# Reshaping a nanobody against cytidylate kinase

The target is a cytidylate kinase from Lachnospiraceae, an enzyme that phosphorylates CMP. The site is mostly helical, mixing charged and aromatic side chains beside a short loop.

Target sequence: MEYKVITISRNYGSHGHELAQKLSERLGIPYYDRDFVRKTAAESGFSQELIDEDGEKIKIGTKLIEMLSPASLNSSHDEIFKAQSRVVLELSESPCIIVGRCSNYILREAGIPSFDIYLTADRSWRIDNALNHKVKKEQVTEQYITKKDNERSDYYKLYTGRPMGMASDYTVCLDVGKIGMDRCVDIICNLLK

Starting nanobody: QVQLVESVGGLVQPGDSLRLSCAASGPGVGLWVMAWFRQVPGKEREFVSHINFLGIEYYADSVEGRFTISRDSAKRTVYLQMNTLAPEDTAAYYCAAARPGSGRPRREEDYDSWGQGTLVTVSS

This is the structural model for those sequences.
């Protein structure tokens, strides 16, 4: 297979960032996470709409947003998504890995071929693995994981009109909890040959 | 709820140009696929052109090279520039919109919202 761009979509706690980093090292190409895409798009001059890394509203702008009609609020979100889409398209001009931000959908809508990965694992694995990986144990509960998954799913549905994680939307879907990260990397690299 | 309002069409001579516009309103409409269809009396509506939120254009073979679709995000407006018009282009022209995730909708049934249509007549 010959693909210039790899996209990674994932459930919370399935280690999509780690997959991106390991693929970047193996393939010798850069990866870009959602913070990079969001910050780069914000530099396009849409400074009043701040959405956190999972697509939720940011409280600082709440008073201004509350004064806008629902139609006006949707209008602002559309322009932010378009700005992020332009960043994804610019990045796709060179070999790279892009994590999140509906990048699989954006590239498909642009007619740009991409290798689209969905990385997932059982909820119990994702709870345990997040505890082992970077955050305080008491903060990563089943309720926290559910909230984070819903935020990602809602963001994806809002902008793409599709449920997140539909198998037909991806080149490959991998259960990192059962397969293991190193084997996931090996599988993907073999499919890209 | 998405609403679409087309500009007034017109009566033109063969070889003339005409530009149609369609004002779009509603939640998230900036991310929808916008399209033009046309209908000759007694026939089914036929696809003319569509443009997605990224500006990717697609045309029916019968109009490619003569018609240009475009969209202005700031004005929430979609345009159809029709050049080198011929009597065969006489029809009611409809603006249409399809929700995100529709792919590349080509059929009337793929579209979720419609304008009321505007008549374009190219004299013979």
């Amino acid at each position: 297979m010959e693909y210039k761009v790899i996209t990674i979509s994932r459930n919370y706690g399935s280690h999509g960032h780690e997959l991106a980093q390991k693929l970047s090292e193996r393939l010798g190409i850069p990866y870009y996470d959602r913070d990079f895409v969001r910050k780069t798009a914000a530099e396009s001059g849409f400074s009043q709409e701040l959405i956190d890394e999972d697509g939720e509203k940011i409280k600082i702008g709440t008073k201004l947003i509350e004064m806008l009609s629902p139609a006006s609020l949707n209008s602002s979100h559309d322009e932010i998504f378009k700005a992020q889409s332009r960043v994804v398209l610019e990045l796709s001009e060179s070999p790279c890995i892009i994590v999140g931000r509906c990048s699989n959908y954006i590239l498909r809508e642009a007619g740009i071929p991409s290798f689209d990965i969905y990385l997932t694992a059982d909820r119990s694995w994702r709870i345990d693995n997040a505890l082992n990986h970077k955050v305080k144990k008491e903060q990563v509960t089943e309720q926290y994981i559910t909230k984070k998954d819903n935020e990602r799913s809602d963001y994806y549905k809002l902008y793409t009109g599709r449920p997140m994680g539909m198998a037909s939307d991806y080149t490959v879907c991998l259960d990192v909890g059962k397969i293991g990260m190193d084997r996931c990397v090996d599988i993907i690299c073999n499919l890209l040959k | 709820q998405v609403q679409l309002v087309e500009s007034v069409g017109g009566l033109v001579q063969p070889g003339d140009s005409l530009r149609l516009s369609c004002a779009a309103s509603g939640p998230g409409v900036g991310l929808w696929v916008m399209a033009w269809f046309r209908q000759v009396p007694g026939k089914e509506r036929e696809f003319v052109s569509h443009i997605n939120f990224l500006g990717i254009e697609y045309y029916a073979d019968s109009v490619e090279g003569r018609f240009t679709i475009s969209r202005d995000s700031a004005k929430r407006t979609v345009y159809l520039q029709m050049n080198t018009l011929a009597p065969e282009d006489t029809a009611a022209y409809y603006c249409a919109a399809a929700r995100p995730g529709s792919g590349r909708p080509r059929r009337e049934e793929d579209y979720d919202s419609w304008g009321q249509g505007t008549l374009v007549t190219v004299s013979s």

All structures and binding effects here are computed, not measured. Residues are numbered sequentially along each chain, not by an antibody scheme. Every substitution is in the nanobody, and each variant is compared with the parent, the best design so far.

## CDR1 and the target helix bearing Asp78

Is the Gly28→Arg/Ile56→Val variant going to bind the target worse? Gly28 in CDR1 grazes target Asn74 and Asp78, while Ile56 in CDR2 rests on target Ala110.

Prediction: No, far better, and it becomes the parent. Arg28 forms a salt bridge with target Asp78, packs against target Leu158 and hydrogen-bonds to its backbone. Val56 keeps the Ala110 contact, though some contacts with target Ser75 and Lys82 disappear. A long, positive side chain plausibly suits this acidic spot, but the two substitutions share the result.

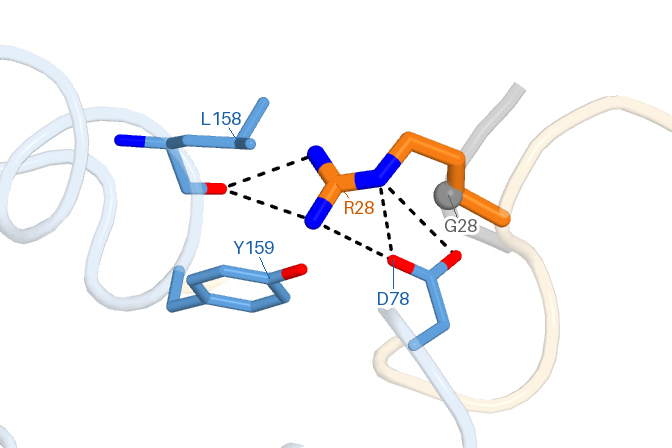
Gly28→Arg beside target Asp78, Leu158 and Tyr159, with the old side chain gray, the new one orange and target residues blue. Only one of the repeated predictions is pictured each time, with dashes for its possible hydrogen bonds; some don't hold up in repeat predictions, and the text doesn't count them.

What does Gly30→Ser/Gly103→Ile do to binding? Gly30 only brushes target Lys82, as does Gly103 of CDR3 with target Glu109.

Prediction: It leaves binding about unchanged, so the parent stays. Ser30 hydrogen-bonds to Lys82 and Ile103 leans on target Arg108. Such contacts may barely repay the cost of displacing water.

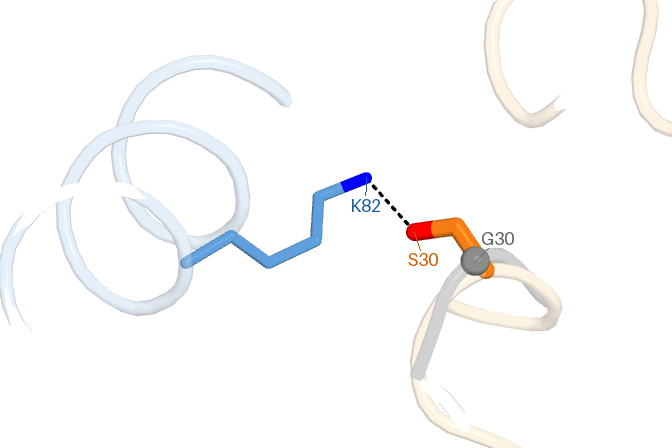
Gly30→Ser beside target Lys82.

Should we expect Arg28→Gly/Val33→Ser to boost binding? Arg28 holds target Asp78 and Leu158, while Val33 has no lasting target contact.

Prediction: No, expect a steep decline. No reliable pose emerges. Losing the salt bridge is a plausible cause, but Ser33 could also disturb the loop's support.

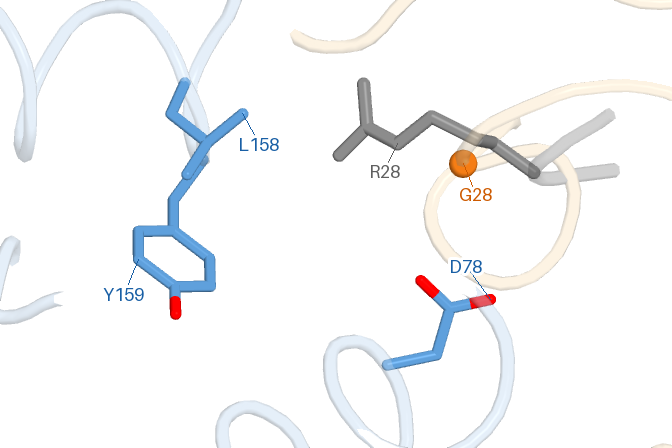
Arg28→Gly with target Asp78, Leu158 and Tyr159.

Does Leu31→Tyr/Gly103→Asp compromise recognition of the target? Leu31 in CDR1 sits against target Asp78, Lys82 and Tyr159, and Gly103 skims target Glu109.

Prediction: Yes, severely. Tyr31 hydrogen-bonds to the Asp78 backbone and packs against Asp78, Phe81 and Tyr159 of the target, but Arg28 loses its bond to the target backbone. Asp103 brings a negative charge close to Glu109. Repulsion, the bulkier ring or both may be responsible.

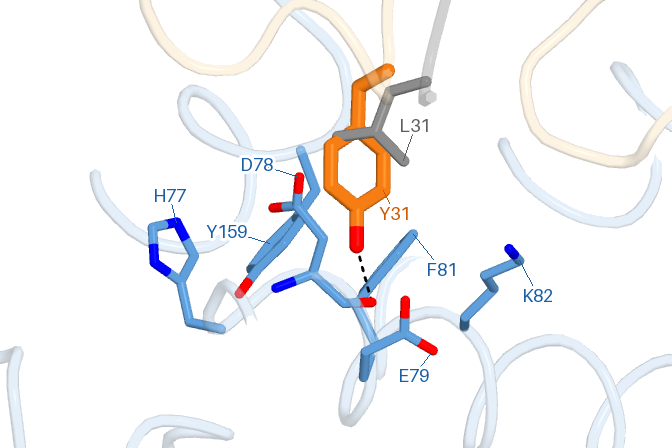
Leu31→Tyr with target Asp78, Phe81, Lys82 and Tyr159.

Is the Arg28→Tyr variant a stronger binder? On its own, this replaces the side chain linking target Asp78 and Leu158.

Prediction: No, it is weaker. Tyr28 still packs against Leu158 and both touches and hydrogen-bonds to target His77, but the salt bridge is gone. Contacts regained elsewhere do not compensate, suggesting that arginine contributes charge as well as bulk.

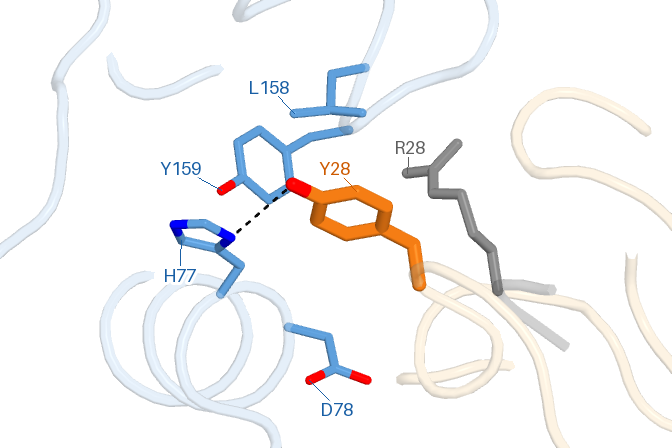
Arg28→Tyr with target His77, Asp78, Leu158 and Tyr159.

Is the Gly30→Asp variant going to bind worse? Gly30 lies just within reach of target Lys82.

Prediction: No, about equally, and the parent stays. Asp30 forms a salt bridge with Lys82 but also approaches target Glu79, and Arg28 loses its backbone bond to target Leu158. The gain and the costs may cancel.

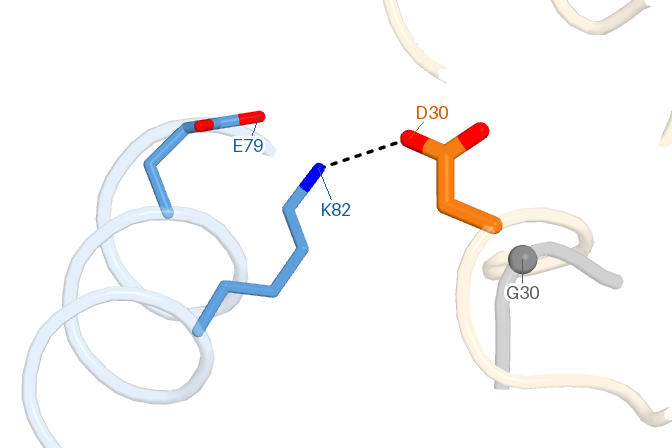
Gly30→Asp with target Glu79 and Lys82.

What does Gly30→Thr do to binding? It puts a small, branched side chain where glycine hardly meets target Lys82.

Prediction: Binding is essentially unchanged, and so is the parent. Thr30 also only grazes Lys82, apparently adding no useful surface.

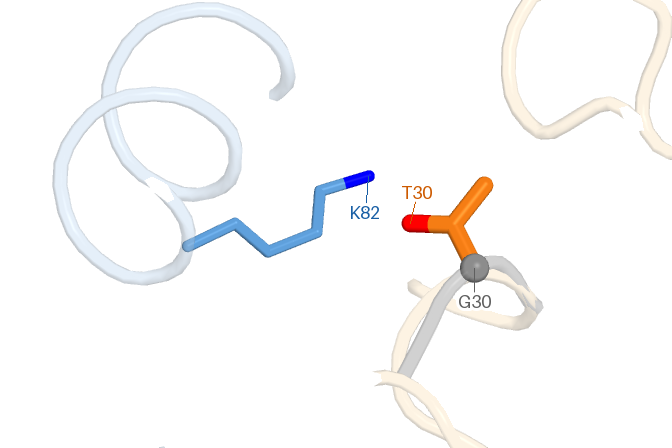
Gly30→Thr beside target Lys82.

Should we expect Gly30→Trp to boost binding? The same glancing contact with target Lys82 is the starting point.

Prediction: Yes, a boost is likely, and this becomes the parent. Trp30 packs against target Asp78, Phe81 and Lys82 and hydrogen-bonds to Asp78. The pose shifts: Leu31 leaves Asp78 and Lys82, Arg28 loses its bond to the target backbone, and the Gly101 backbone gains hydrogen bonds to target Tyr105 and Arg162. The broad indole ring probably covers surface that serine, aspartate and threonine cannot, and the new seating may help too.

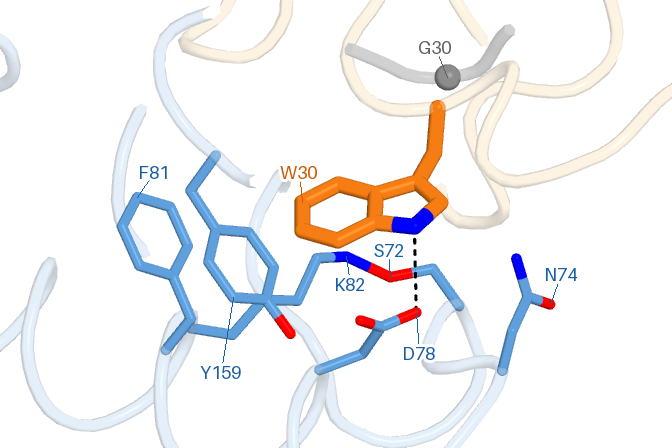
Gly30→Trp with target Asn74, Asp78, Phe81, Lys82 and Tyr159.

## The CDRs around target Ala110, Tyr159 and Thr160

Does Arg28→Tyr/Leu54→Met compromise recognition? Arg28 pairs with target Asp78 and touches target Leu158, while Leu54 in CDR2 covers target Glu109 and Ala110.

Prediction: Yes, badly. The complex has no dependable pose to inspect. Tyr28 alone is unfavorable in the earlier parent, so it probably contributes, but the effect of Met54 cannot be separated.

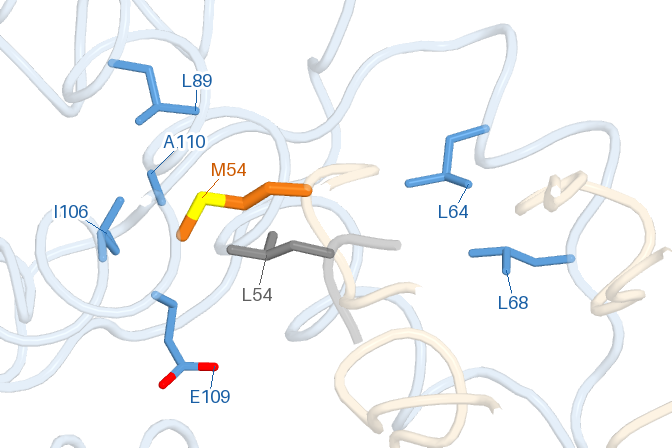
Leu54→Met with target Leu89, Ile106, Glu109 and Ala110.

Is the Leu31→Ala/Gly55→Ala variant a stronger binder? Leu31 now packs only against target Tyr159, and Gly55 in CDR2 makes no persistent contact.

Prediction: No, it is weaker. Neither alanine keeps a hold on the target. Shortening Leu31 removes hydrophobic packing, while replacing Gly55 may strain the CDR2 turn, and either could explain the decline.

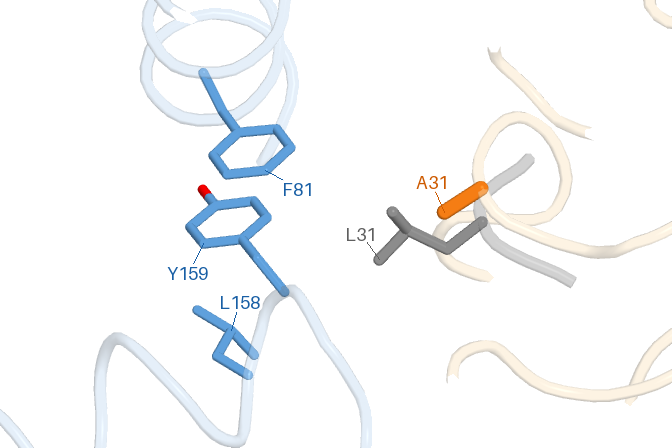
Leu31→Ala with target Phe81, Leu158 and Tyr159.

Is the Gly101→Arg variant going to bind worse? Gly101 in CDR3 uses its backbone to hydrogen-bond with target Tyr105, Arg162 and the Thr160 backbone.

Prediction: Yes, worse. Those bonds vanish and Arg101 merely brushes Thr160, although neighboring Ser102 now touches Arg162. Having no side chain probably lets glycine bring the backbone close enough to bond.

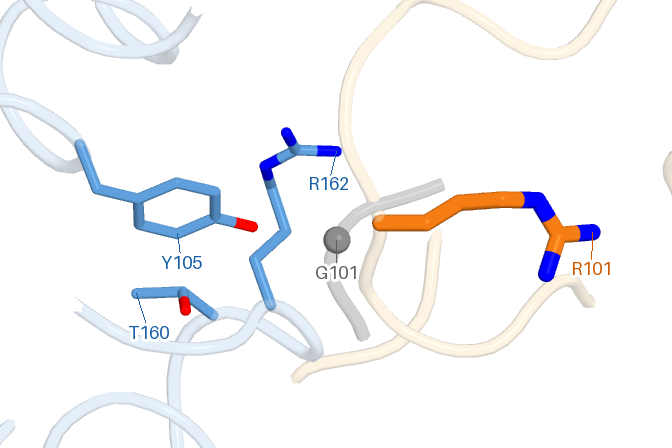
Gly101→Arg with target Tyr105, Thr160 and Arg162.

## CDR2, the neighboring loops and the surface from target Phe81 to Glu109

What does Val29→Ile/Phe53→Trp do to binding? Val29 in CDR1 has no regular target contact, while Phe53 in CDR2 packs against target Phe81, Tyr105 and Glu109.

Prediction: It enhances binding, making this the parent. Trp53 keeps those contacts, extends to target Ser85 and Ile106, and hydrogen-bonds to Glu109. Ile29 still has no stable contact. A larger ring with a hydrogen-bond donor seems suited to this partly polar surface, though an indirect effect of Ile29 remains possible.

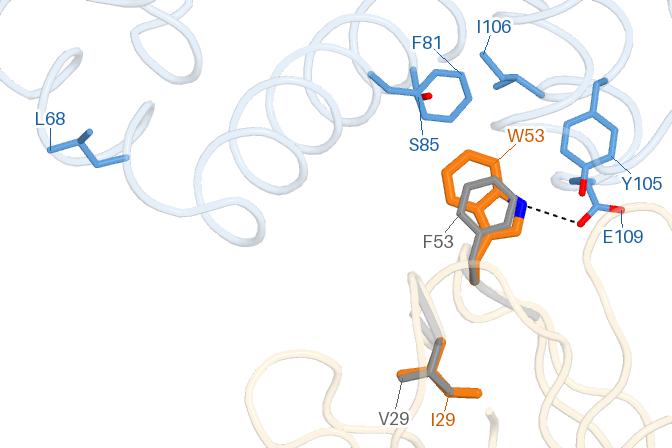
Phe53→Trp and Val29→Ile with target Phe81, Ser85, Tyr105, Ile106 and Glu109.

Should we expect Trp53→Phe/Gly101→Leu to boost binding? Trp53 spans the target surface from Phe81 to Glu109, and Gly101 bonds to target Tyr105, Thr160 and Arg162.

Prediction: No, expect a large decline. Phe53 gives up Ser85, Ile106 and the Glu109 hydrogen bond on the target. Leu101 touches target Gly161 but loses glycine's backbone bonds, and Trp30 loses its bond to target Asp78. Both substitutions probably cost something.

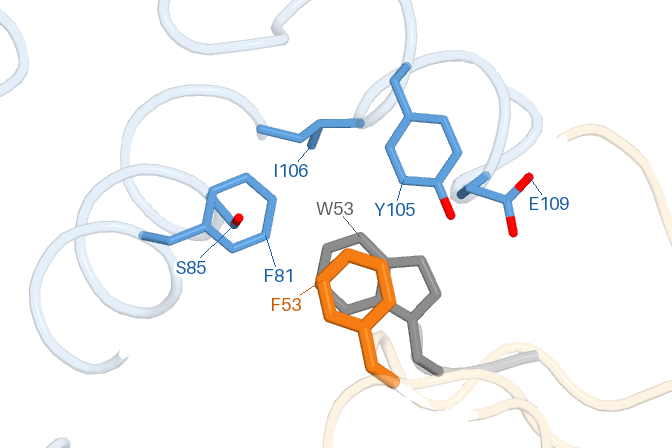
Trp53→Phe with target Phe81, Ser85, Tyr105, Ile106 and Glu109.

Does Trp53→Leu/Pro100→Lys compromise recognition? Trp53 lies across target Phe81, Ser85, Tyr105, Ile106 and Glu109, while Pro100 in CDR3 lightly touches target Tyr105 and Tyr159 through Gly161.

Prediction: Yes, heavily. No trustworthy pose is found, so contacts cannot settle the cause. Leucine lacks the indole's breadth and donor, and removing proline may loosen CDR3.

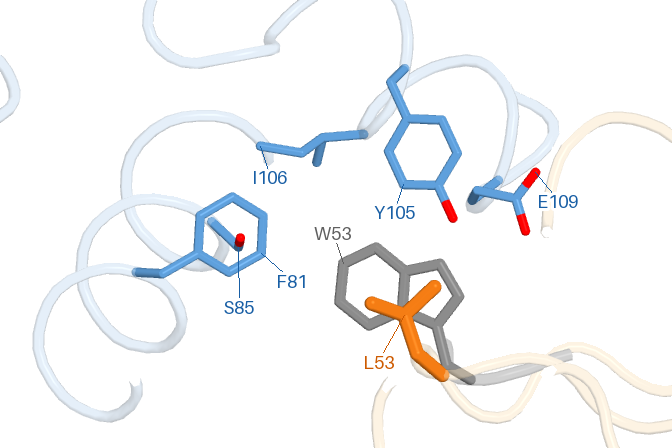
Trp53→Leu with target Phe81, Ser85, Tyr105, Ile106 and Glu109.

Is the Asn52→Ser/Gly103→Pro variant a stronger binder? Asn52 in CDR2 hydrogen-bonds to the backbone of target Glu109, a residue Gly103 only skims.

Prediction: No, it is much weaker. Ser52 preserves the bond and Pro103 meets target Arg108, but the pose moves. Trp53 loses target Ser85, Ile106 and its Glu109 bond, gaining a bond to target Tyr105. Either substitution might drive this shift, which seems to cost more than the new contacts return.

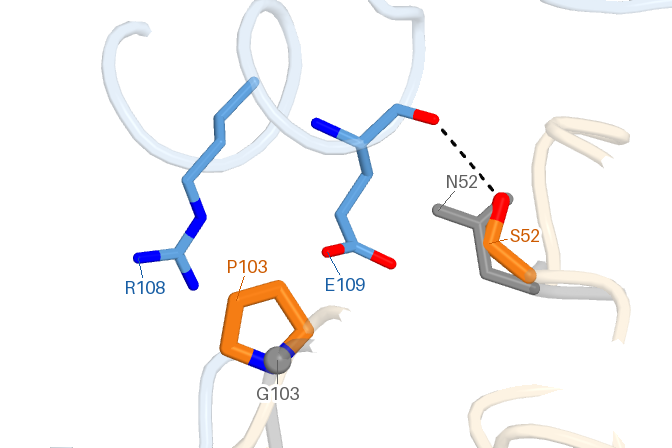
Asn52→Ser and Gly103→Pro with target Arg108 and Glu109, the old binder laid onto the new pose.

Is the Leu31→Phe/Val56→Thr variant going to bind worse? Leu31 rests on target Tyr159, and Val56 on target Ala110.

Prediction: Yes, far worse. Phe31 reaches Asp78, Phe81, Lys82 and Tyr159 of the target, while Arg28 and Trp30 lose packing on Asp78 and Trp30 loses its hydrogen bond there. Thr56 trades the Ala110 contact for a bond to the target Glu109 backbone. The ring may crowd its neighbors, though the polar swap could also hurt.

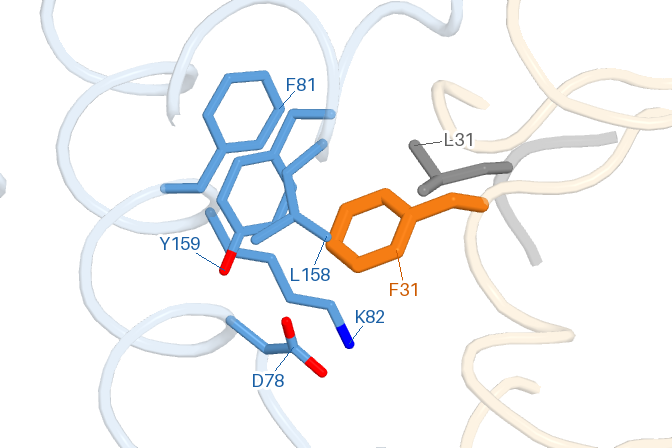
Leu31→Phe with target Asp78, Phe81, Lys82, Leu158 and Tyr159.

## The whole interface

The best design carries Gly28→Arg/Val29→Ile/Gly30→Trp/Phe53→Trp/Ile56→Val. It is predicted to bind far better than the starting nanobody, with a confidently modelled interface.

Final nanobody: QVQLVESVGGLVQPGDSLRLSCAASGPRIWLWVMAWFRQVPGKEREFVSHINWLGVEYYADSVEGRFTISRDSAKRTVYLQMNTLAPEDTAAYYCAAARPGSGRPRREEDYDSWGQGTLVTVSS

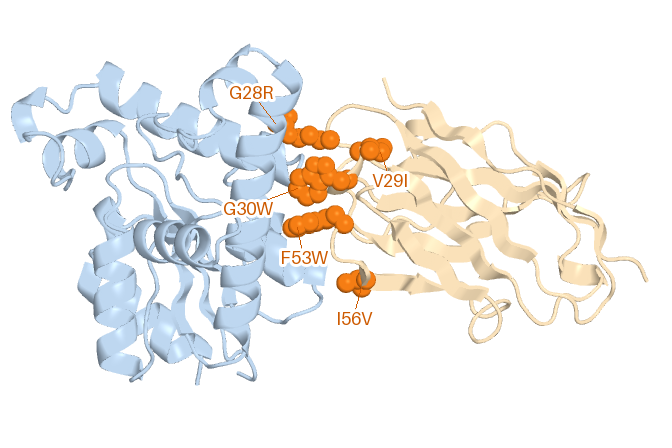
The final complex, with the target pale blue, the nanobody pale orange and side chains that differ from the start as orange spheres.

In CDR1, the predictions favor a long, positive side chain at 28 to pair with target Asp78, and a broad ring at 30 against target Asp78 and Lys82. Small polar residues at 30 bring no clear gain. Leucine at 31 meets target Tyr159, and variants with smaller or aromatic residues there fare worse, though each carries another substitution.

In CDR2, the favored design places tryptophan at 53 between target Phe81, Tyr105 and Ile106, with a hydrogen bond to target Glu109. Asn52 bonds to the Glu109 backbone, while hydrophobic Leu54 and Val56 cover target Ala110. These preferences are less certain because none is tested alone. In CDR3, the predictions favor glycine at 101, with its backbone against target Tyr105, Thr160 and Arg162.

They argue against removing the charge at 28 or adding bulk at 101 and, more tentatively, against shrinking 53, placing aspartate or proline at 103, or adding contacts that displace established ones.